A helical protein surface that mixes oily side chains with charged ones poses a double problem: a binder has to cover the nonpolar parts while leaving each nearby charge with water or a partner. The target here, a winged helix-turn-helix transcriptional regulator from Rhizobium, presented such a surface to a nanobody. All structures and binding effects described here were computed, and none was measured in a laboratory.

Target sequence: MQRAAAAQSDFLGIMANRHRLHILFLLLESEHSVRDLMRELNETPVGVSRHLTILRDNNIVRSRRCGKNVRYSLTCPNTVQMVKAIAEICCQRDKEVEEE

Starting nanobody: QVQLQESGGGLVQPGGSLRLSCAASGLISSILIMSWYRQAPGKERELVATTLHFGGSTQYADSVKGRFTISRDNAKNTVSLQMNSLKPEDTAVYYCNLKMLRRGELYSYWGQGTQVTVSS

Modelled complex:
């Protein structure tokens, strides 16, 4: 039994969590440390780190050491395009077009 | 060319209410994240409320949770902060922050700030 839809569902489930989506949109702007994300989301270090671990384990974000801090960014251009596409779809509701 | 106009600040008694508004003029591109920050004298700027524009994720500072509500106005590109049960420690300059998607990039825009003073 092939479950191509199941694999897509697992991926979408990772992206559909409200906190993870918020994090992904912040990463479109720039890379962020855990501290940056805590400040912009008013979340605990544990909560932010849990979501980043899920995202990293699924190859959606990557980390790099920058001095004493770890900074997170989106992994590749395809991931960036996917997050941008989600952002654009979400924003179309407010851009209700007059040119229709 | 995005311009943010904050309004609704002022002087209010403890226990009172204020409604702050942030209107973004000239916005054709998309607001993705809407936030309010505040800065009291001698303190760092701190997050008060943040929300994904379509209401997916909304977070509040613990000190304001249950008293403040961030919302979207039916008017396009307007963000509001309803502040109830105001306390003297809520005294600060309040700043609107909008993160907008423009040509595939996300940019932050800040308002000039509006003063909120809570005193008897």
């Amino acid at each position: 039994m092939q479950r191509a839809a199941a694999a897509q569902s697992d991926f979408l489930g990772i992206m559909a969590n409200r906190h993870r989506l918020h994090i992904l949109f912040l990463l479109l702007e720039s890379e962020h440390s855990v501290r940056d994300l805590m400040r912009e989301l008013n979340e605990t270090p544990v909560g932010v780190s849990r979501h980043l671990t899920i995202l990293r384990d699924n190859n959606i974000v990557r980390s790099r050491r920058c001095g004493k801090n770890v900074r997170y960014s989106l992994t590749c251009p395809n991931t960036v395009q996917m997050v941008k596409a989600i952002a654009e779809i979400c924003c179309q509701r407010d851009k209700e077009v007059e040119e229709e | 060319q995005v311009q943010l106009q904050e309004s609704g600040g002022g002087l209010v008694q403890p226990g009172g209410s204020l409604r702050l508004s942030c209107a973004a003029s000239g916005l054709i591109s998309s607001i993705l994240i809407m936030s309010w920050y505040r800065q009291a004298p001698g303190k760092e700027r701190e997050l008060v409320a943040t929300t994904l524009h379509f209401g997916g994720s909304t977070q509040y500072a613990d000190s304001v949770k249950g008293r403040f509500t961030i919302s979207r106005d039916n008017a396009k590109n307007t963000v509001s902060l309803q502040m109830n049960s105001l306390k003297p420690e809520d005294t600060a300059v309040y700043y609107c922050n909008l993160k907008m998607l423009r040509r595939g990039e996300l940019y932050s825009y800040w308002g000039q700030g509006t003063q909120v003073t809570v005193s008897s």

Numbering runs sequentially along each chain and follows no antibody scheme. In the starting model, the nanobody's CDR1 loop lay against target F25, A87 and C91, CDR2 gathered around target H22, and CDR3 reached target E29 and K84. Each variant was made from the working design, the best one so far, and compared with it.

With S30D engineered into CDR1, the target was predicted to find the binder an essentially unchanged partner. Serine had touched target C91 and hydrogen-bonded to target K95. Aspartate kept the first contact and turned the second into a salt bridge, while binder Q59 lost its hydrogen bond to target H19. Exposed ion pairs often barely repay the cost of displacing water, which may have applied here. The substitution was set aside.

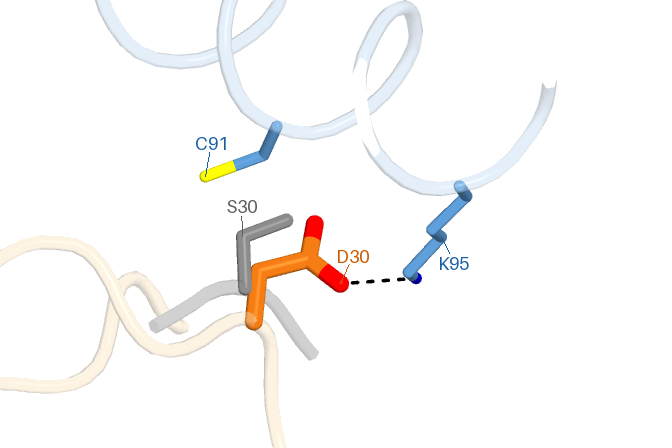
S30D beside target C91 and K95, with the old side chain gray, the new one orange and target residues blue. Only one of the repeated predictions is pictured each time, with dashes for its possible hydrogen bonds; the text counts only contacts that most of the models share.

When CDR2 underwent S57R, the complex was expected to form about as readily. Serine had contacted target R18 and hydrogen-bonded to target H22. The longer arginine bonded instead to target H19 and the backbone of L41, and paired with E43. Binder Q59 lost its own contacts with target H19 and L41, so gains and losses perhaps cancelled. Serine stayed.

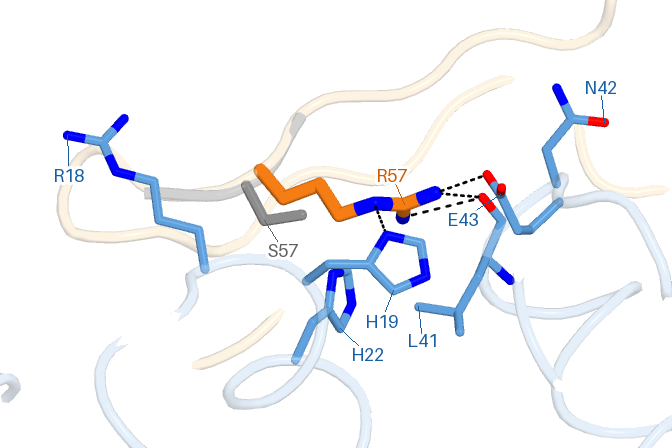
S57R among target R18, H19, H22, L41 and E43.

Put simply, L32W made the modelled binder stick far less tightly. This CDR1 leucine had nestled against target F25, A87 and C91, whereas the variant could not be placed reliably on the target. Tryptophan is also hydrophobic, so its bulk was the likely problem, and leucine was kept.

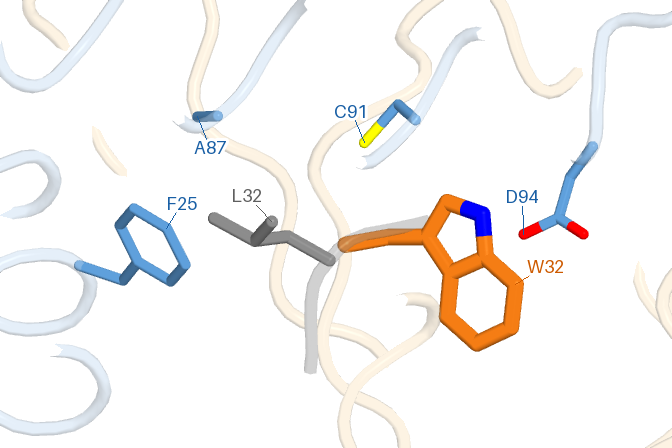
L32W laid onto the earlier design's pose, with target F25, A87 and C91.

The predicted effect of T50V on binding was a large reduction. The CDR2 threonine had rested against target H22, and with valine no dependable complex emerged. Valine is nearly the same size but has a methyl in place of the hydroxyl, suggesting that this polar group mattered, either beside the histidine or in shaping the binder. Threonine remained.

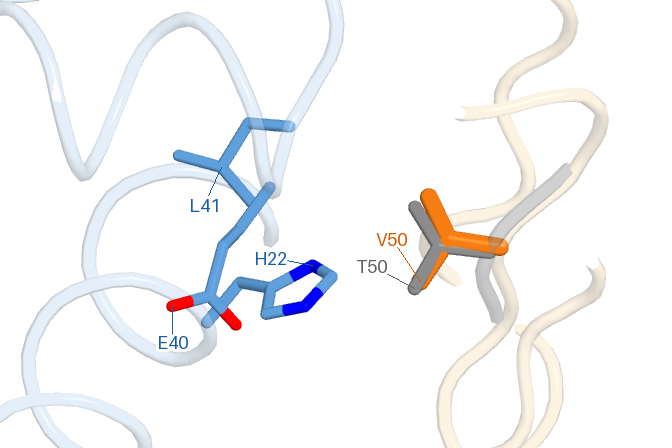
T50V near target H22, E40 and L41.

H53Y, in CDR2, was a computed gain for binding and entered the working design. Histidine had lain against target D94 and hydrogen-bonded to it, yet tyrosine only grazed that residue, and the bond from binder Q59 to target H19 disappeared. The contacts did not explain the gain.

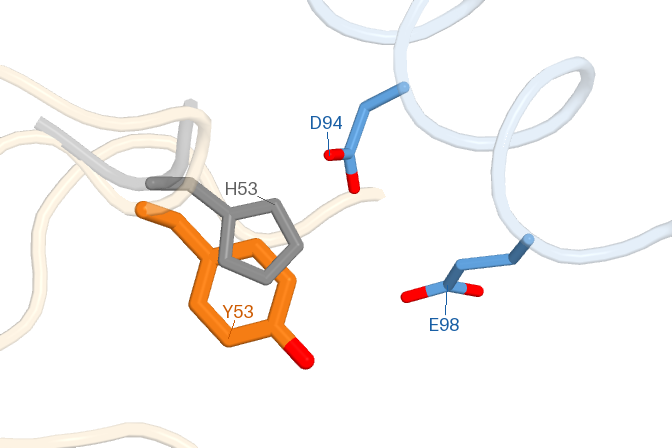
H53Y near target D94 and E98.

With T50L and S108R introduced together, the target was predicted to find the binder a much looser partner, and both were dropped. Binder T50 had met target H22, while S108 in CDR3 had brushed target E29. The variant had no trustworthy bound structure. Leucine removed the same hydroxyl as valine had, but the arginine could also have contributed.

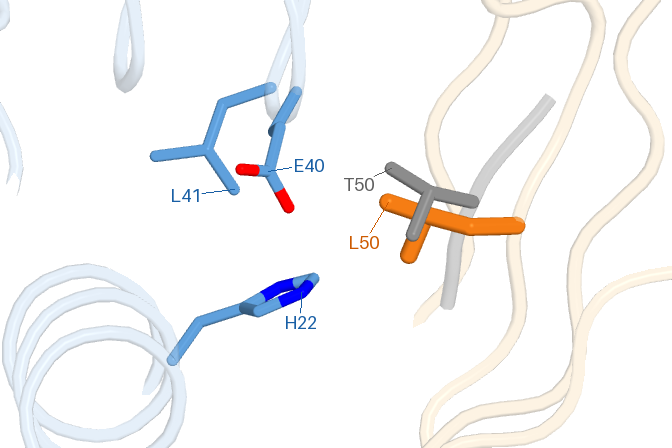
T50L overlaid on the earlier design's pose, with target H22, E40 and L41.

When CDR3 underwent K99N and L106Y, the complex was expected to form far less readily. Lysine had leaned on target L26 and formed a salt bridge with target E29, which binder L106 also touched. No clear binding arrangement survived. A short, neutral asparagine cannot replace that ion pair, though tyrosine's bulk may have mattered too. Neither was kept.

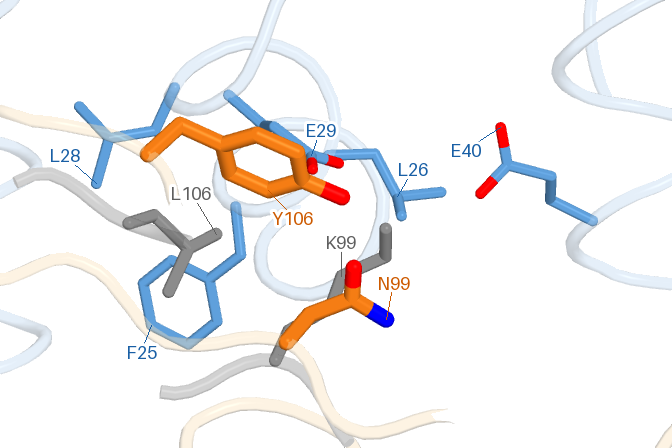
K99N and L106Y on the earlier design's pose, with target L26, L28 and E29.

L52Q made the binder stick far less tightly in the prediction and was discarded. This CDR2 leucine had covered the rings of target H22 and F25, and the variant's placement was uncertain. Glutamine probably brought a polar amide into a spot better served by hydrocarbon.

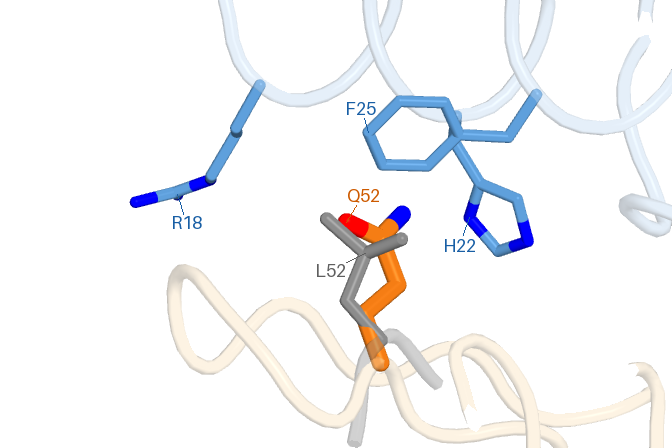
L52Q on the earlier design's pose, with target R18, H22 and F25.

The computed effect of S29Q with S30D, judged against the working design, was an improvement, and both CDR1 substitutions were carried forward. Position 29 made no lasting target contact before or after. Aspartate again stayed against target C91 and replaced a hydrogen bond to target K95 with a salt bridge. S30D alone had been neutral, but that was before H53Y, so the gain could not be assigned to either substitution.

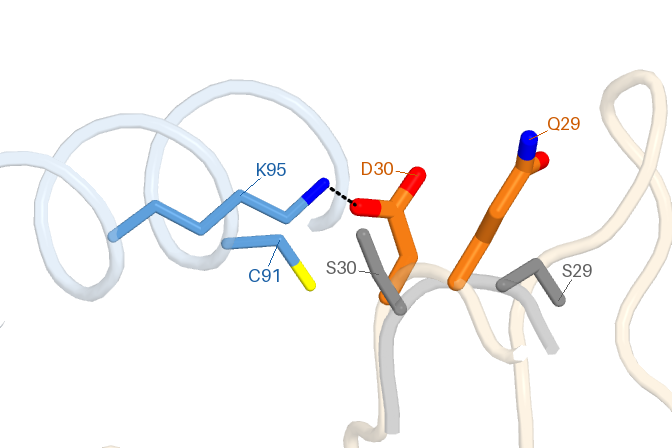
S29Q and S30D with target C91 and K95.

G56R, in CDR2, was a large predicted loss for binding and was rejected. Glycine had only skimmed target R18. Arginine made a backbone hydrogen bond to it, and binder E44 gained a salt bridge with target R39. However, binder G55 lost its backbone bond to target R18, and binder S57 lost its bond to target H19 and its close fit against H22. Disturbing this turn apparently cost more than the new contacts returned.

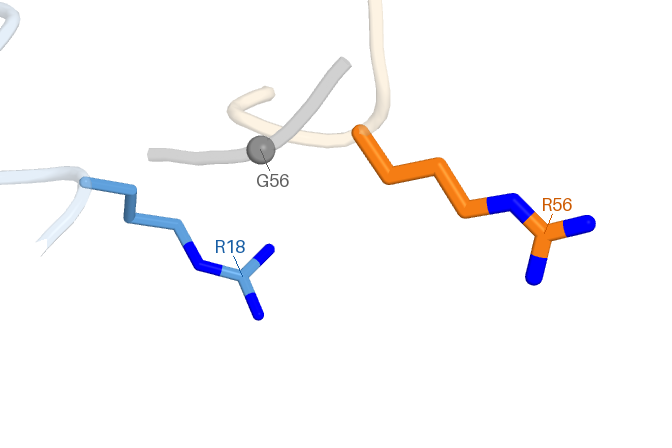
G56R beside target R18.

With T51E and G55T built into CDR2, the modelled binder became a far looser partner, and neither was retained. Binder T51 had lightly touched target H22, and the G55 backbone had bonded to target R18. The variant gave no reliable complex. A new charge at position 51 or a branched residue in the glycine turn could each have distorted the loop.

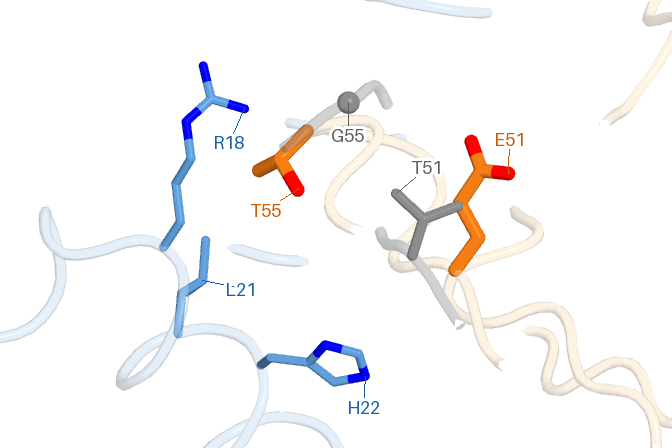
T51E and G55T with target R18, L21 and H22.

After L32V and G55R, the complex was expected to form much less readily, so the working design stood. With no credible structure to inspect, the causes could only be inferred. Valine may have been too short to reach target F25 and A87 as leucine had, while arginine may have upset the backbone bond to the like-charged target R18.

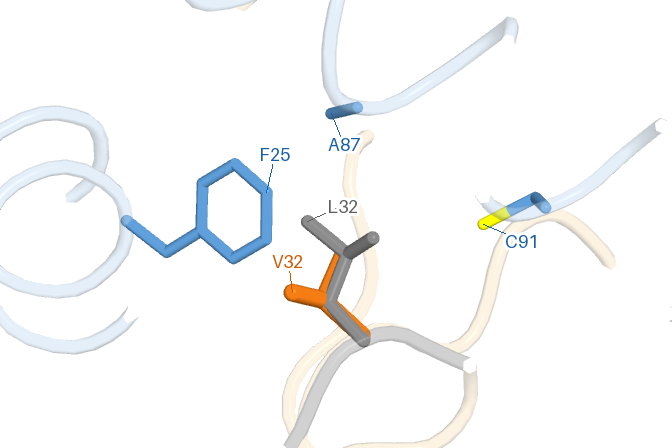
L32V on the earlier design's pose, with target F25, A87 and C91.

Put simply, L106V made the binder stick more tightly in the prediction, and it joined the working design. The CDR3 leucine had contacted target E29, whereas valine lay against both target L28 and E29. The shorter side chain, branched nearer the backbone, seemingly fitted this end of the helix more snugly.

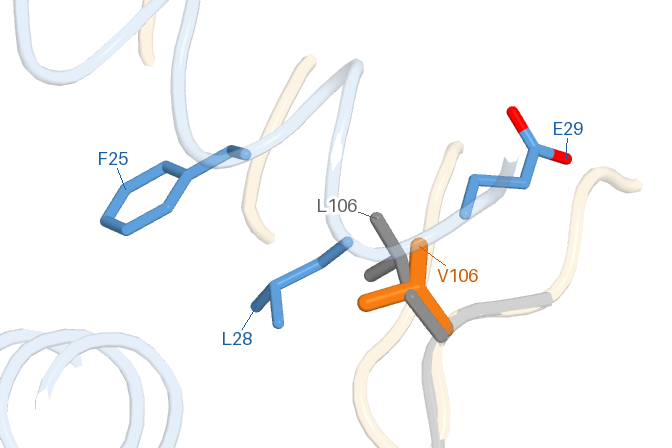
L106V beside target F25, L28 and E29.

The computed effect of V106N was a steep reduction in binding. Valine's fit against target L28 and E29 gave way to an ill-defined complex. Asparagine is similar in size but polar, so the position appeared to need the nonpolar surface that leucine and valine had both supplied. Valine stayed.

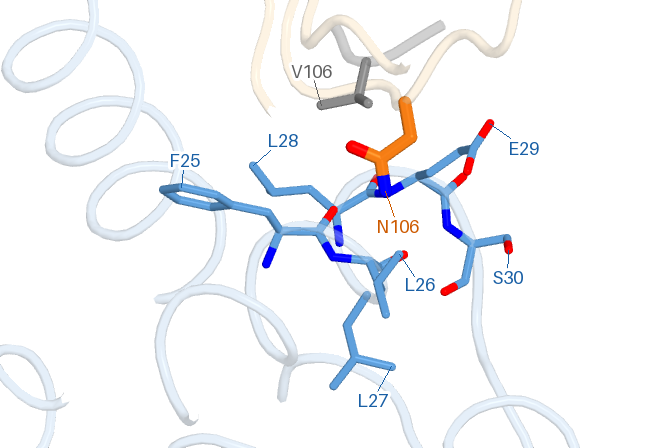
V106N on the earlier design's pose, with target F25, L26, L28 and E29.

T51N with L52D was a heavy loss for predicted binding and went no further. Binder T51 had scarcely reached target H22, but L52 had by now spanned target R18, H22 and F25. The variant found no settled position. Burying aspartate's charge was a plausible cause, in line with L52Q, although T51N was never tested alone.

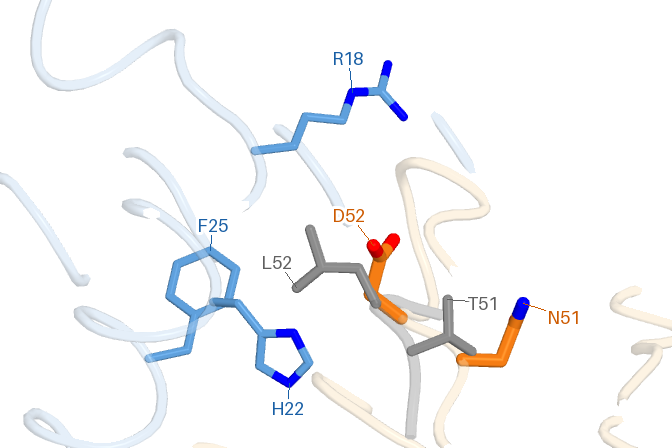
T51N and L52D on the earlier design's pose, with target R18, H22 and F25.

With I31Y engineered into CDR1, the target was predicted to find the binder a far looser partner, so isoleucine was kept. It had made only glancing contact with target C91, too little to explain why the variant could not be placed. Tyrosine may have altered the shape of the loop.

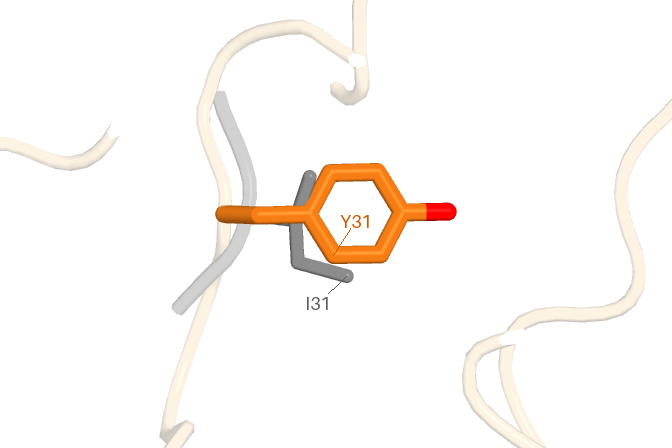
I31Y on the earlier design's pose, with no target residue close enough to draw.

When the binder underwent L52R, the complex was expected to form far less readily, and leucine again remained. No convincing arrangement replaced its contacts with target R18, H22 and F25. Neutral, acidic and basic replacements had all appeared in poor variants, pointing to lost hydrophobic contact as the common cause.

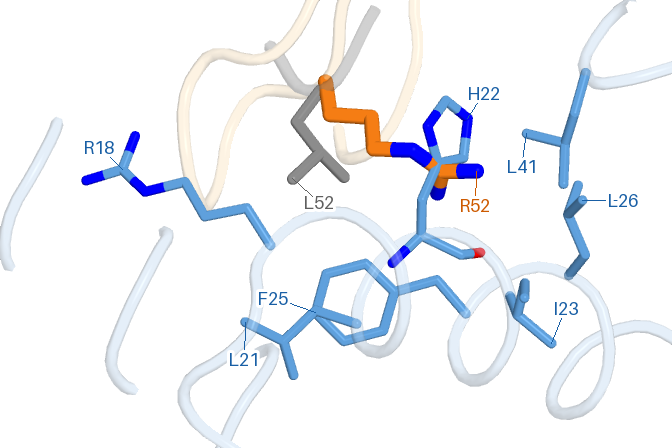
L52R on the earlier design's pose, with target R18, H22, F25 and L26.

S57T made the modelled binder stick less tightly and was not adopted. Serine had fitted against target R18 and H22 and hydrogen-bonded to target H19 and H22. Threonine merely touched H19, although binder Q59 regained its bond to that residue. Since the hydroxyl was still present, the added methyl probably kept it from lining up with the histidines.

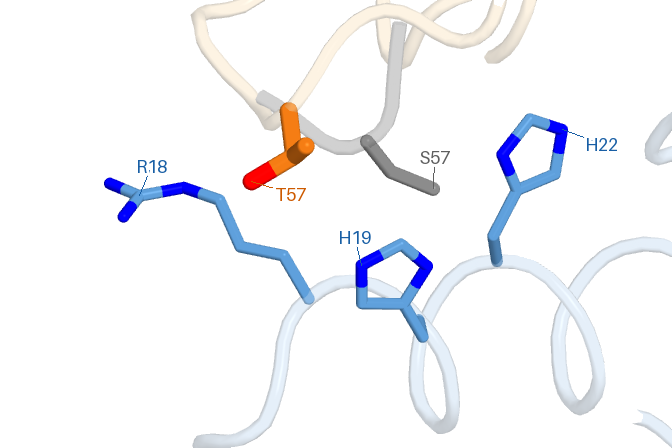
S57T with target R18, H19 and H22.

The predicted effect of T50I with K99F was a large reduction in binding, and both were discarded. Binder T50 had adjoined target H22, and K99 had touched target L26 while pairing with target E29. The variant's binding geometry was unresolved. Losing either the hydroxyl or the positive charge could have been responsible, consistent with earlier variants at both positions.

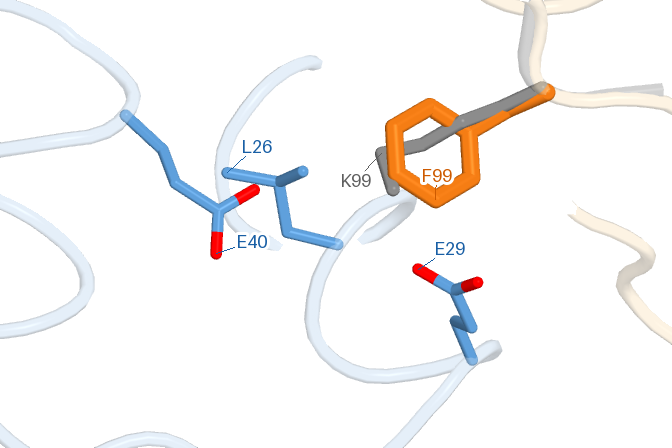
K99F on the earlier design's pose, with target L26, E29 and E40.

The best design overall carried S29Q, S30D, H53Y and L106V. It was predicted to bind far better than the starting nanobody, and its interface was modelled with confidence.

Final sequence: QVQLQESGGGLVQPGGSLRLSCAASGLIQDILIMSWYRQAPGKERELVATTLYFGGSTQYADSVKGRFTISRDNAKNTVSLQMNSLKPEDTAVYYCNLKMLRRGEVYSYWGQGTQVTVSS

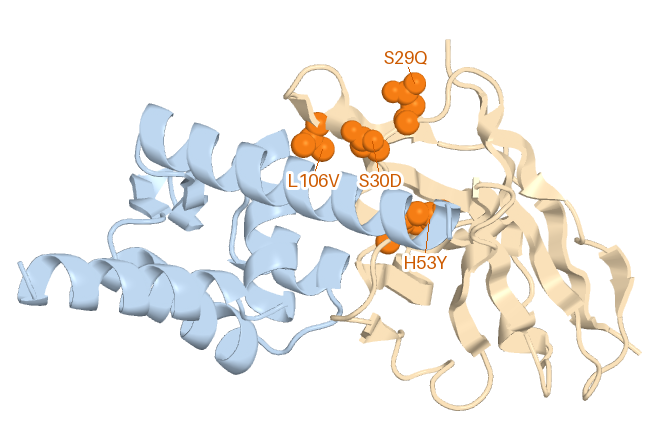
The whole final complex, with the target pale blue, the binder pale orange and the side chains that differ from the start as orange spheres.

For this target, the predictions favored a closely fitted hydrophobic center, with binder L32, I33, L52, F54 and L101 covering the surface around target H22, F25, L26, A87 and C91. Leucine fared best at binder positions 32 and 52, and compact valine at 106. Near target R18, H19 and H22, they favored small binder residues: threonine at 50, glycines at 55 and 56, and serine at 57, where arginine was tolerated in the starting design. Around the rim, binder K99 paired with target E29 and binder D30 with target K95, though D30 improved the design only in the variant that also brought Q29. Tyrosine was preferred at binder position 53 for reasons the contacts left open.

The predictions disfavored polar residues at binder positions 52 and 106, large aromatics at 31 and 32, loss of the hydroxyl at 50 and branching at 57. Variants that replaced binder T51, G55 or K99 also fared badly, though always alongside a second substitution. An extra salt bridge was not enough by itself, and the designs expected to bind best kept the hydrophobic center and the CDR2 turn intact while varying the edges.